# Reading the interface of a minibinder for a DUF4384 domain

The surface this binder covers is a broad, largely hydrophobic face of beta strands, rimmed by loops. It belongs to a DUF4384 domain-containing protein from a Pseudobdellovibrionaceae bacterium.

Target sequence: MIRNLTLAMMLTLGLSANASVLTDIGTQVAKQTVLSQVEATGLNFKKGDSANYSLNMSIIQGSMVMSVYDIVADGVWIHQDVDMSFAGKQKMEILIDPNTGETKKLIVNGKEEKIPEQGDIEVIETKEESIRVPAGTFTCLYIKAKTKDGEAQQWVNLKDIPVFGMVKSIMQSQFGPVTIELTSFKKQ

Starting design: MSRRRRRRLRLRYGSDDAGPELRYFRAALFALLVMPDNFERKVLENPDDEEARAALAIARAYRRRR

Backbone model:
């Protein structure tokens, strides 16, 4: 009697354990695939990487932190923490596909939101140049592009700067043009 | 009527035209475009702040141009 219950429990647990093991293996393979894609793209997303920015929009000032929160089977979780003068704080969580850069999920202040339509981006100009920001002086690829929301400019250094490599950006927002400059960063 | 040839580069993640910098340009820009949307409400919560009132007026004027 006890031997029969033990065997039945072992078989039942074995089937459940096998299904759980297969699910765990599949999750680990997917995570390793994402990590390999990150490495192959030349972007080094490491959990705990962060970059701090100043935000200036006309007379409005704020700060922003972009960080790699986690690397999971579905992609890379990026956190954006914004603190604007008198407008308060916002936490945004973005799941990106590291191979394509597409946004797969958007969470704003703990609520999942519809991903906005992103439209085409027309590159107008690129050049290499060195710029000074509060975090230091960096040689960057400058990119000027036209988007559905207006012109955007970025200065990118992927060698030294984590997350997206952004050193400076000038972009249009729903509240007017915004200048964003790197103030500090941490690479893991 | 579309005689001008388009020379637009459609930016996708994974595109190599400017290497990795261009590939992630869209992701970085997207993160910035979805910054806080409670701006107007927060400004209204600070009615005595001259900077807040000026910022709201600028933002409303800017929205009308869109």
């Amino acid at each position: 009697m006890i031997r029969n219950l033990t065997l039945a429990m072992m078989l039942t647990l074995g089937l459940s354990a096998n299904a759980s093991v297969l699910t765990d293996i599949g999750t680990q393979v997917a995570k390793q695939t994402v990590l390999s894609q990150v490495e192959a793209t030349g972007l080094n997303f490491k959990k705990g990487d962060s970059a701090n920015y100043s935000l200036n929009m006309s007379i409005i000032q704020g700060s922003m932190v972009m960080s790699v929160y986690d690397i999971v089977a579905d992609g890379v979780w990026i956190h954006q923490d914004v603190d604007m003068s008198f407008a308060g704080k916002q936490k945004m969580e973005i799941l990106i596909d590291p191979n394509t850069g597409e946004t797969k999920k958007l969470i704003v202040n703990g609520k999942e939101e519809k991903i906005p339509e992103q439209g085409d981006i027309e590159v107008i100009e690129t050049k290499e140049e060195s710029i000074r920001v509060p975090a230091g002086t960096f040689t960057c690829l400058y990119i000027k592009a036209k988007t559905k929301d207006g012109e955007a400019q970025q200065w990118v250094n992927l060698k030294d700067i984590p997350v997206f490599g952004m050193v400076k950006s000038i972009m249009q927002s729903q509240f007017g043009p915004v200048t964003i400059e790197l103030t500090s960063f941490k690479k893991q | 009527m579309s005689r001008r040839r388009r020379r637009r580069l459609r930016l996708r993640y994974g595109s190599d035209d400017a290497g990795p910098e261009l590939r992630y340009f869209r992701a970085a820009l997207f993160a910035l475009l979805v910054m806080p949307d409670n701006f107007e409400r927060k400004v209204l919560e600070n009615p005595d702040d001259e900077e807040a009132r000026a910022a709201l007026a600028i933002a409303r004027a800017y929205r009308r141009r869109r």

The 66-residue binder has three helices. Helix 2 lies across the target's strands, helix 3 sits by the loops carrying target F86 and F175, and helix 1 lies near target I121. Every structure and binding effect described here is computed, not measured. Each mutant is built on the running best and compared with it.

## 1. E40Y

With E40Y in place, predicted binding rises. The glutamate in helix 2 has no steady partner, whereas the tyrosine packs against target Q174 and F175. An aromatic ring probably suits this loop because it can cover nonpolar surface that a carboxylate serves poorly. The mutant becomes the running best.

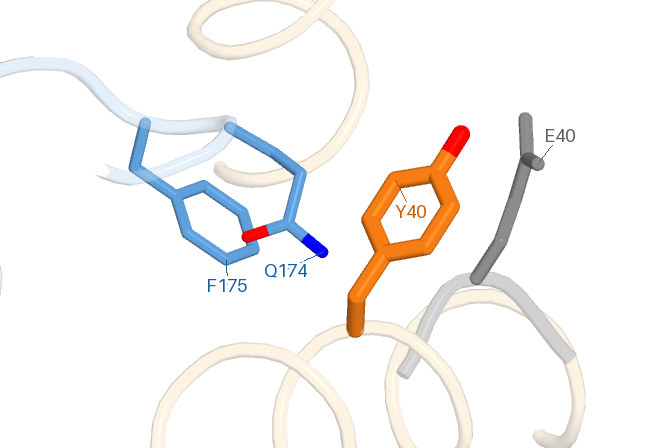
E40Y beside target Q174 and F175, with the old binder laid onto the new pose, the old side chain gray, the new one orange and target residues blue. Only one of the repeated predictions is pictured each time, with dashes for its possible hydrogen bonds; the text goes by what most predictions agree on, which may be fewer bonds.

## 2. R6H and K42V

Under R6H and K42V, the interface is expected to strengthen. Position 6 in helix 1 goes from no steady contact to grazing target I124, E125 and T126. In helix 2, the lysine's hydrogen bond to the backbone of target K89 gives way to a valine that brushes target A87. Such faint contacts explain little, and neither replacement can be credited alone. Both are carried forward.

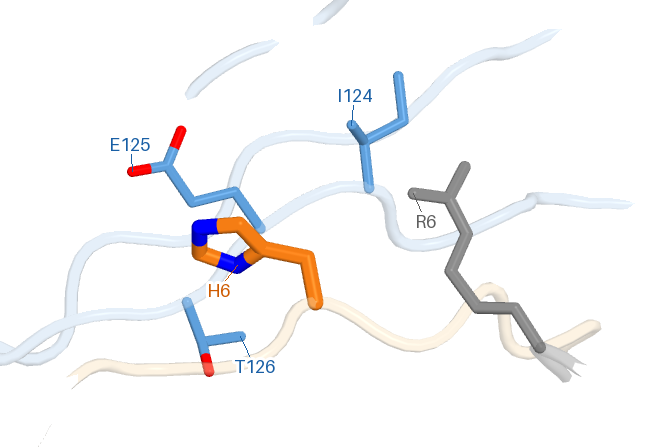
R6H near target I124, E125 and T126, with the old binder laid onto the new pose.

## 3. A28Q and Y62R

For A28Q with Y62R, the binding outlook is strongly negative. Alanine 28 in helix 2 rests on target F164; glutamine also reaches target Q154 and M166, bringing a polar amide into greasy surroundings. In helix 3, arginine stays against target F175 and G176 but loses the tyrosine's hydrogen bond to target Q172. Either change could be costly, and neither is kept.

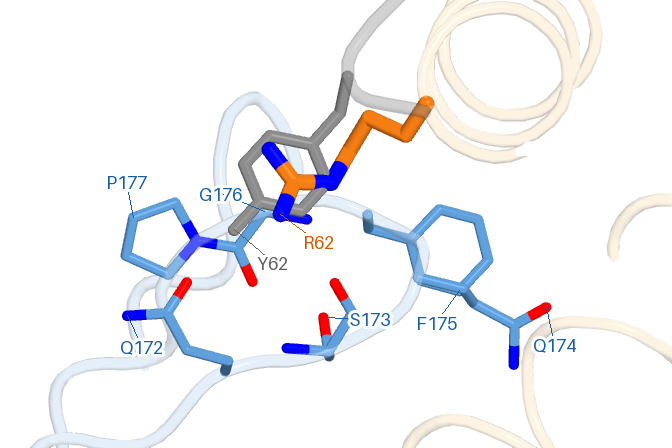
Y62R beside the target segment from Q172 to P177.

## 4. V43P

The V43P mutant is predicted to bind far more weakly than the running best. Valine packs against target F86 and F175, but with proline the complex cannot be modelled reliably. Proline lacks a backbone amide hydrogen and may disrupt the end of helix 2. Valine stays.

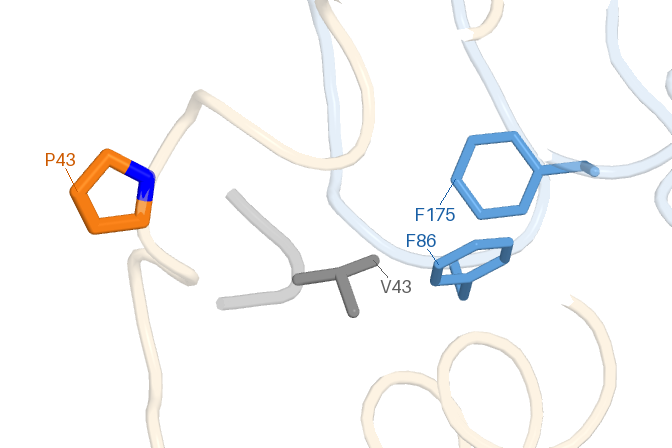
V43P near target F86 and F175, with the mutant laid onto the earlier design's pose.

## 5. G14L

With G14L in place, computed binding stays about level. In this binder loop, glycine and leucine alike only skim target T100. A hydrophobic side chain presumably gains little where it has so little to bury itself against. The replacement is not kept.

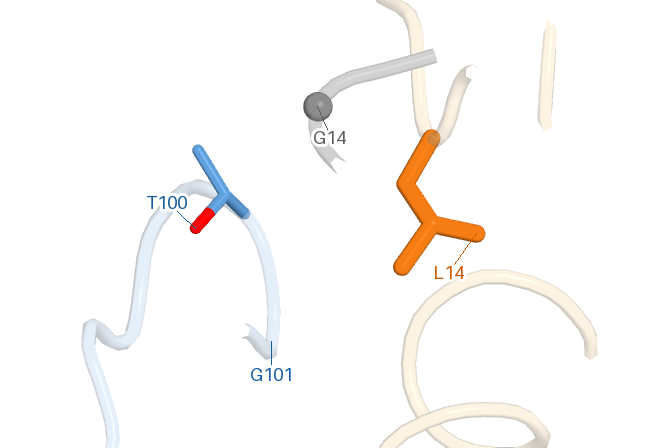
G14L near target T100 and G101.

## 6. P20I and A55L

Under P20I and A55L, the modelled interface becomes stronger. Position 20 in helix 2 touches target L158 both before and after. In helix 3, alanine reaches only target F86, while leucine also meets target I59, I60 and F175. Filling that hydrophobic cluster is a plausible source of the gain, though the isoleucine may contribute. Both join the running best.

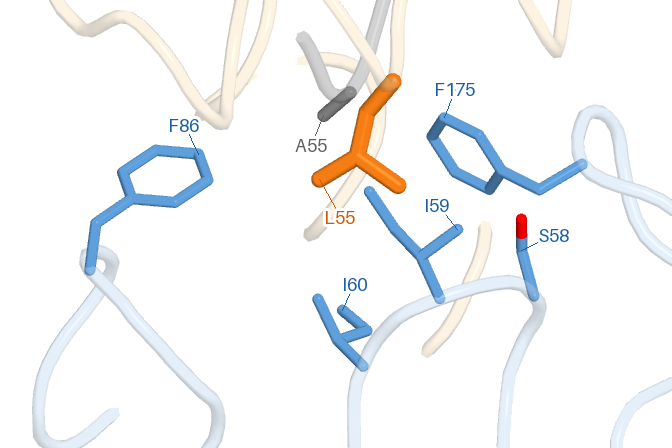
A55L among target S58, I59, I60, F86 and F175.

## 7. R7Y

The binding outlook for R7Y is sharply negative. The arginine in helix 1 makes only glancing contact with target V123, yet the tyrosine mutant has no dependable modelled placement. The contacts do not explain so large a drop. Arginine is retained.

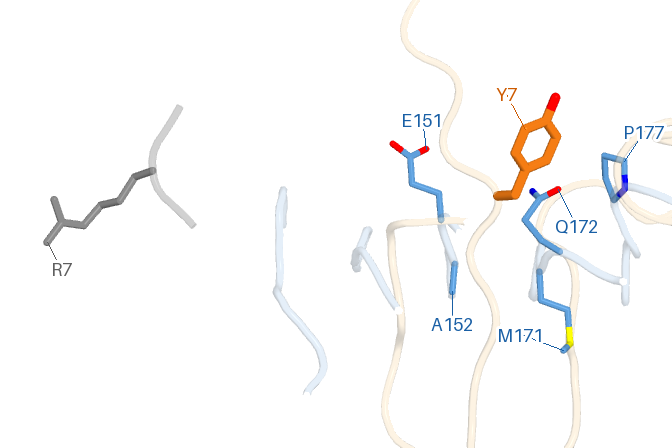
R7Y with target E151, A152, M171, Q172 and P177, the mutant laid onto the earlier design's pose.

## 8. A31H

Predicted binding of the A31H mutant is much weaker than that of the running best. The alanine, midway along helix 2, packs against target F164 and hydrogen-bonds through its backbone to target Q80. Histidine adds contacts with target I94 and I96 and a hydrogen bond to target T103, but loses the Q80 bond. The bulky polar ring probably keeps the helix from seating properly, so extra contacts need not mean a better fit. Alanine stays.

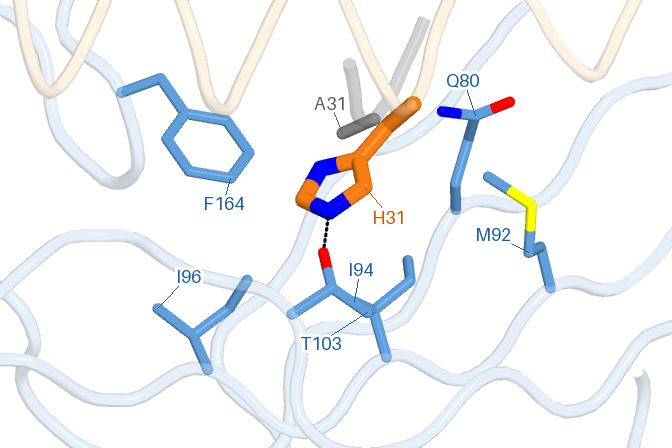
A31H among target Q80, M92, I94, I96, T103 and F164.

## 9. V43A

With V43A in place, predicted binding holds roughly steady. Alanine keeps the contact with target F86 and gives up the one with F175. This suggests that proline's cost here comes from its backbone effects more than from the loss of valine's bulk. The running best is unchanged.

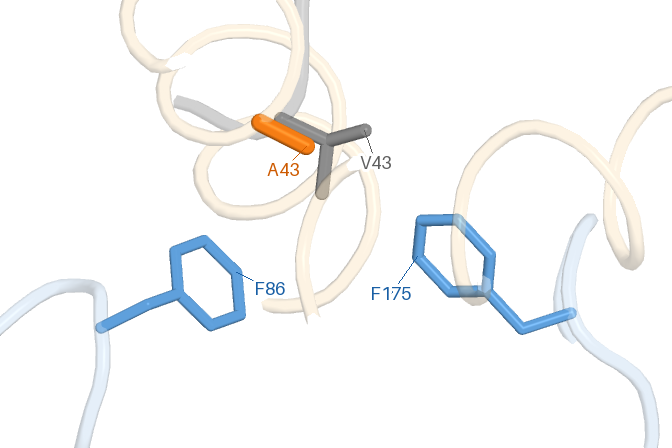
V43A beside target F86 and F175.

## 10. F25L and V42F

Under F25L and V42F, the interface is expected to be about as strong as before. Both sit in helix 2. Phenylalanine 25 packs against target I143, A145 and Q154, of which leucine retains only I143. The new ring at 42 loses valine's contact with target A87 and finds no steady substitute. The binder also shifts, and new contacts elsewhere may offset these losses. Neither replacement is kept.

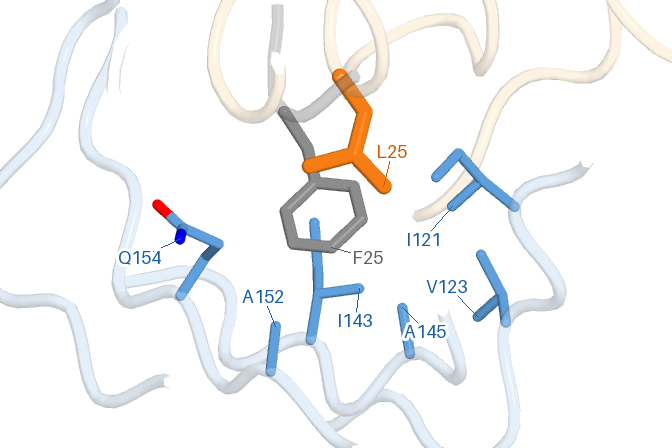
F25L with target I121, V123, I143, A145, A152 and Q154.

## 11. A28D

For A28D, the binding outlook is heavily unfavorable. Alanine lies against target F164, and with aspartate no trustworthy pose emerges. Burying a charge beside an aromatic ring would mean shedding water with little in return, a harsher version of the problem glutamine may face here. The mutant is set aside.

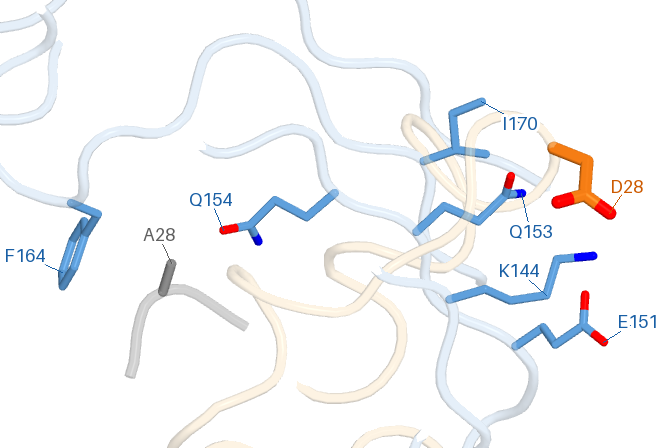
A28D with target K144, E151, Q153, Q154, F164 and I170, the mutant laid onto the earlier design's pose.

## 12. L55G

The L55G mutant is computed to bind far more weakly than the running best. The binder's leucine nestles among target I59, I60, F86 and F175; glycine only grazes F175, and the pose moves. Glycine probably both empties the cluster and loosens helix 3, consistent with the earlier gain when leucine arrived. Leucine stays.

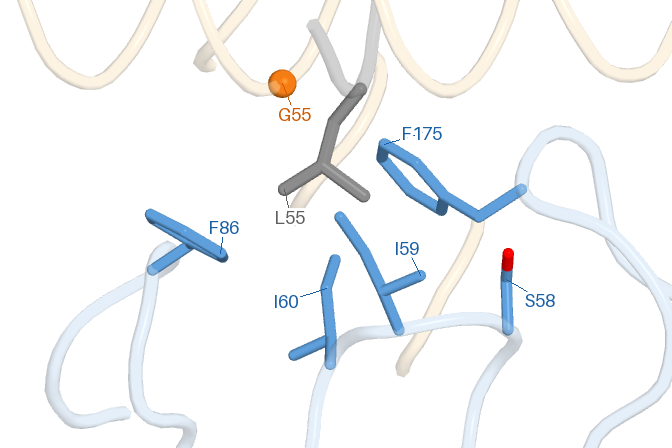
L55G among target S58, I59, I60, F86 and F175.

## 13. L9Q and F39W

With L9Q and F39W in place, predicted binding falls. Position 9 in helix 1 goes from no steady contact to brushing target V123 and I124. In helix 2, tryptophan keeps phenylalanine's contacts with target M57, M84, F86 and F175, but trades I60 and A87 for V178. The larger ring may fit this pocket less well, although the glutamine could share the blame. Both are dropped.

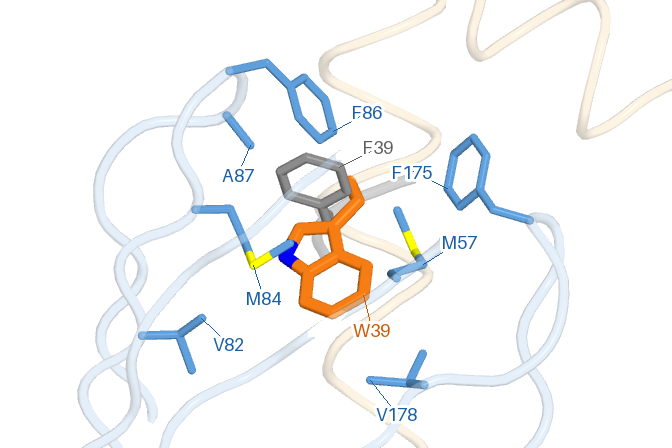
F39W among target M57, V82, M84, F86, A87, F175 and V178.

## 14. R26I and E51L

Under R26I and E51L, the modelled interface becomes much weaker. Position 26 in helix 2 packs against target I121 either way. In helix 3, leucine keeps target F86 but loses the glutamate's contact with target I60 and its hydrogen bond to target S85. The binder shifts, perhaps because these polar residues help position it. Neither replacement is carried forward.

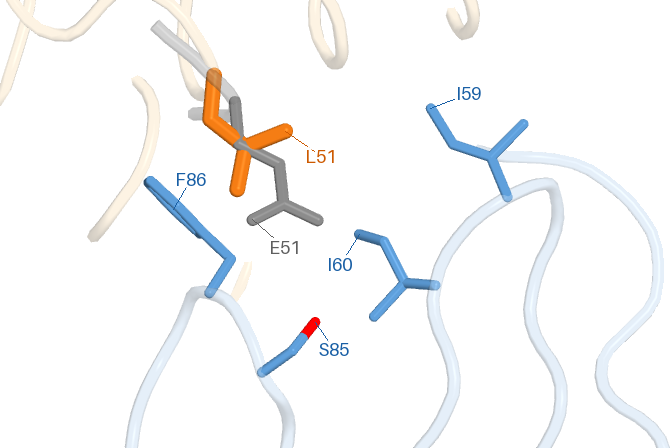
E51L near target I59, I60, S85 and F86.

## 15. A28F and L33R

The binding outlook for A28F with L33R is negative. In helix 2, phenylalanine reaches beyond target F164 to a cluster including M66, M166 and I180. Arginine keeps leucine's contact with target M171, adding a salt bridge to target D149 and hydrogen bonds to target Q174 and the Q172 backbone. These gains do not explain a loss. Crowding at 28 is possible, since every larger residue tried there accompanies a decline, but the arginine's effect is not isolated. Both are discarded.

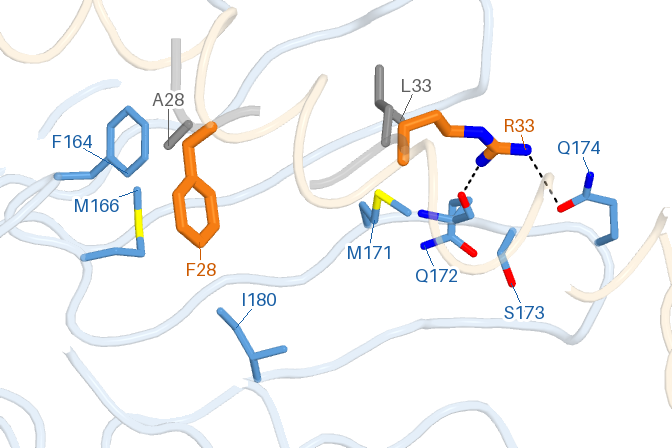
A28F and L33R with target F164, M166, M171 to Q174 and I180.

## 16. E21W and R26L

With both E21W and R26L, predicted binding is far below that of the running best. Near the start of helix 2, tryptophan keeps glutamate's contacts with target L141 and L158 but loses V156. Leucine, like arginine, packs against target I121, and its backbone hydrogen-bonds to target Q118. The pose shifts again. Both mutants lacking binder R26 fare badly, which hints that it matters, but each carries another replacement. Neither change is kept.

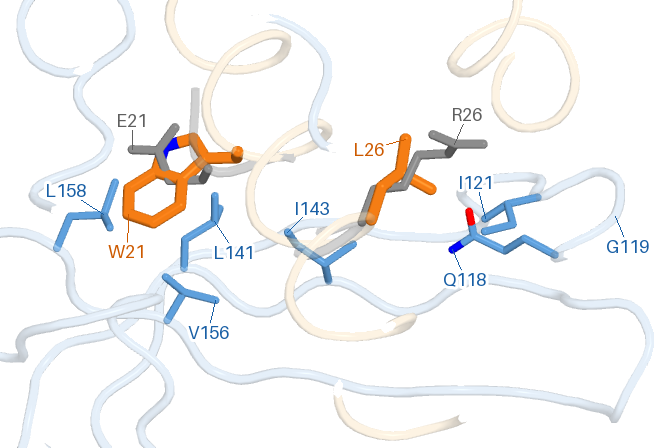
E21W and R26L with target Q118, G119, I121, L141, I143, V156 and L158.

## 17. P36V

With P36V in place, computed binding rises. Proline and valine both pack against target M171 and S173, so local contacts do not account for the gain. Valine restores a backbone amide hydrogen within helix 2 and may let it settle better; farther along the helix, the backbone of binder F25 gains a hydrogen bond to target Q154. The replacement is kept.

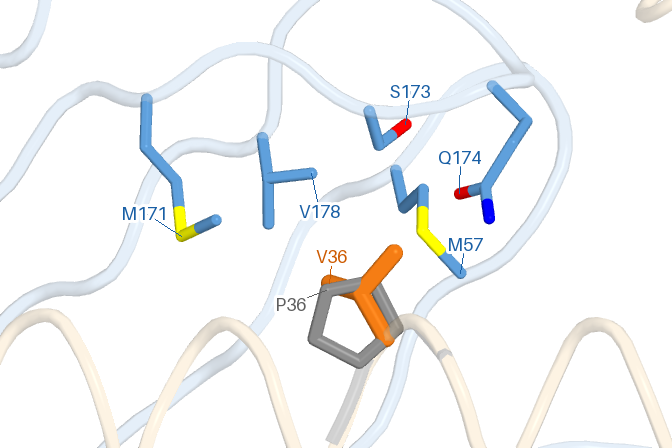
P36V with target M57, M171, S173, Q174 and V178.

## What this target wants from a binder

The best design overall carries R6H, P20I, P36V, E40Y, K42V and A55L. It is predicted to bind far better than the starting design, with a confidently modelled interface.

Final design: MSRRRHRRLRLRYGSDDAGIELRYFRAALFALLVMVDNFYRVVLENPDDEEARALLAIARAYRRRR

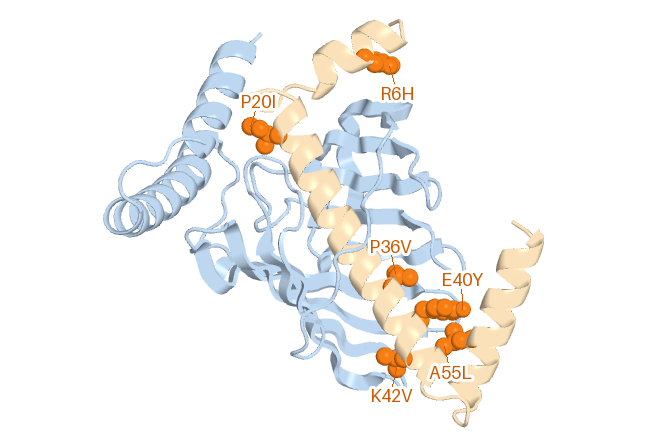
The final complex, with the target pale blue, the binder pale orange and side chains that differ from the start as orange spheres.

The predictions favor a continuous hydrophobic face on helix 2. Binder Y24, F25, F30, L32 and M35 supply much of its packing, though only F25 is varied here. Between them, alanine is favored at 28 and 31, where the helix lies close to target F164.

Around target F86 and F175, the predictions favor phenylalanine at binder position 39, tyrosine at 40 and leucine at 55, with valine or alanine at 43. Valine is preferred to proline at 36. Binder R7 is worth retaining, as are E21, R26, E51 and Y62, although the evidence for those four comes only from paired replacements.

The predictions argue against charge or bulk at 28, histidine at 31, proline at 43 and glycine at 55. They reward nonpolar side chains that fill available space while leaving the main helix seated on the target.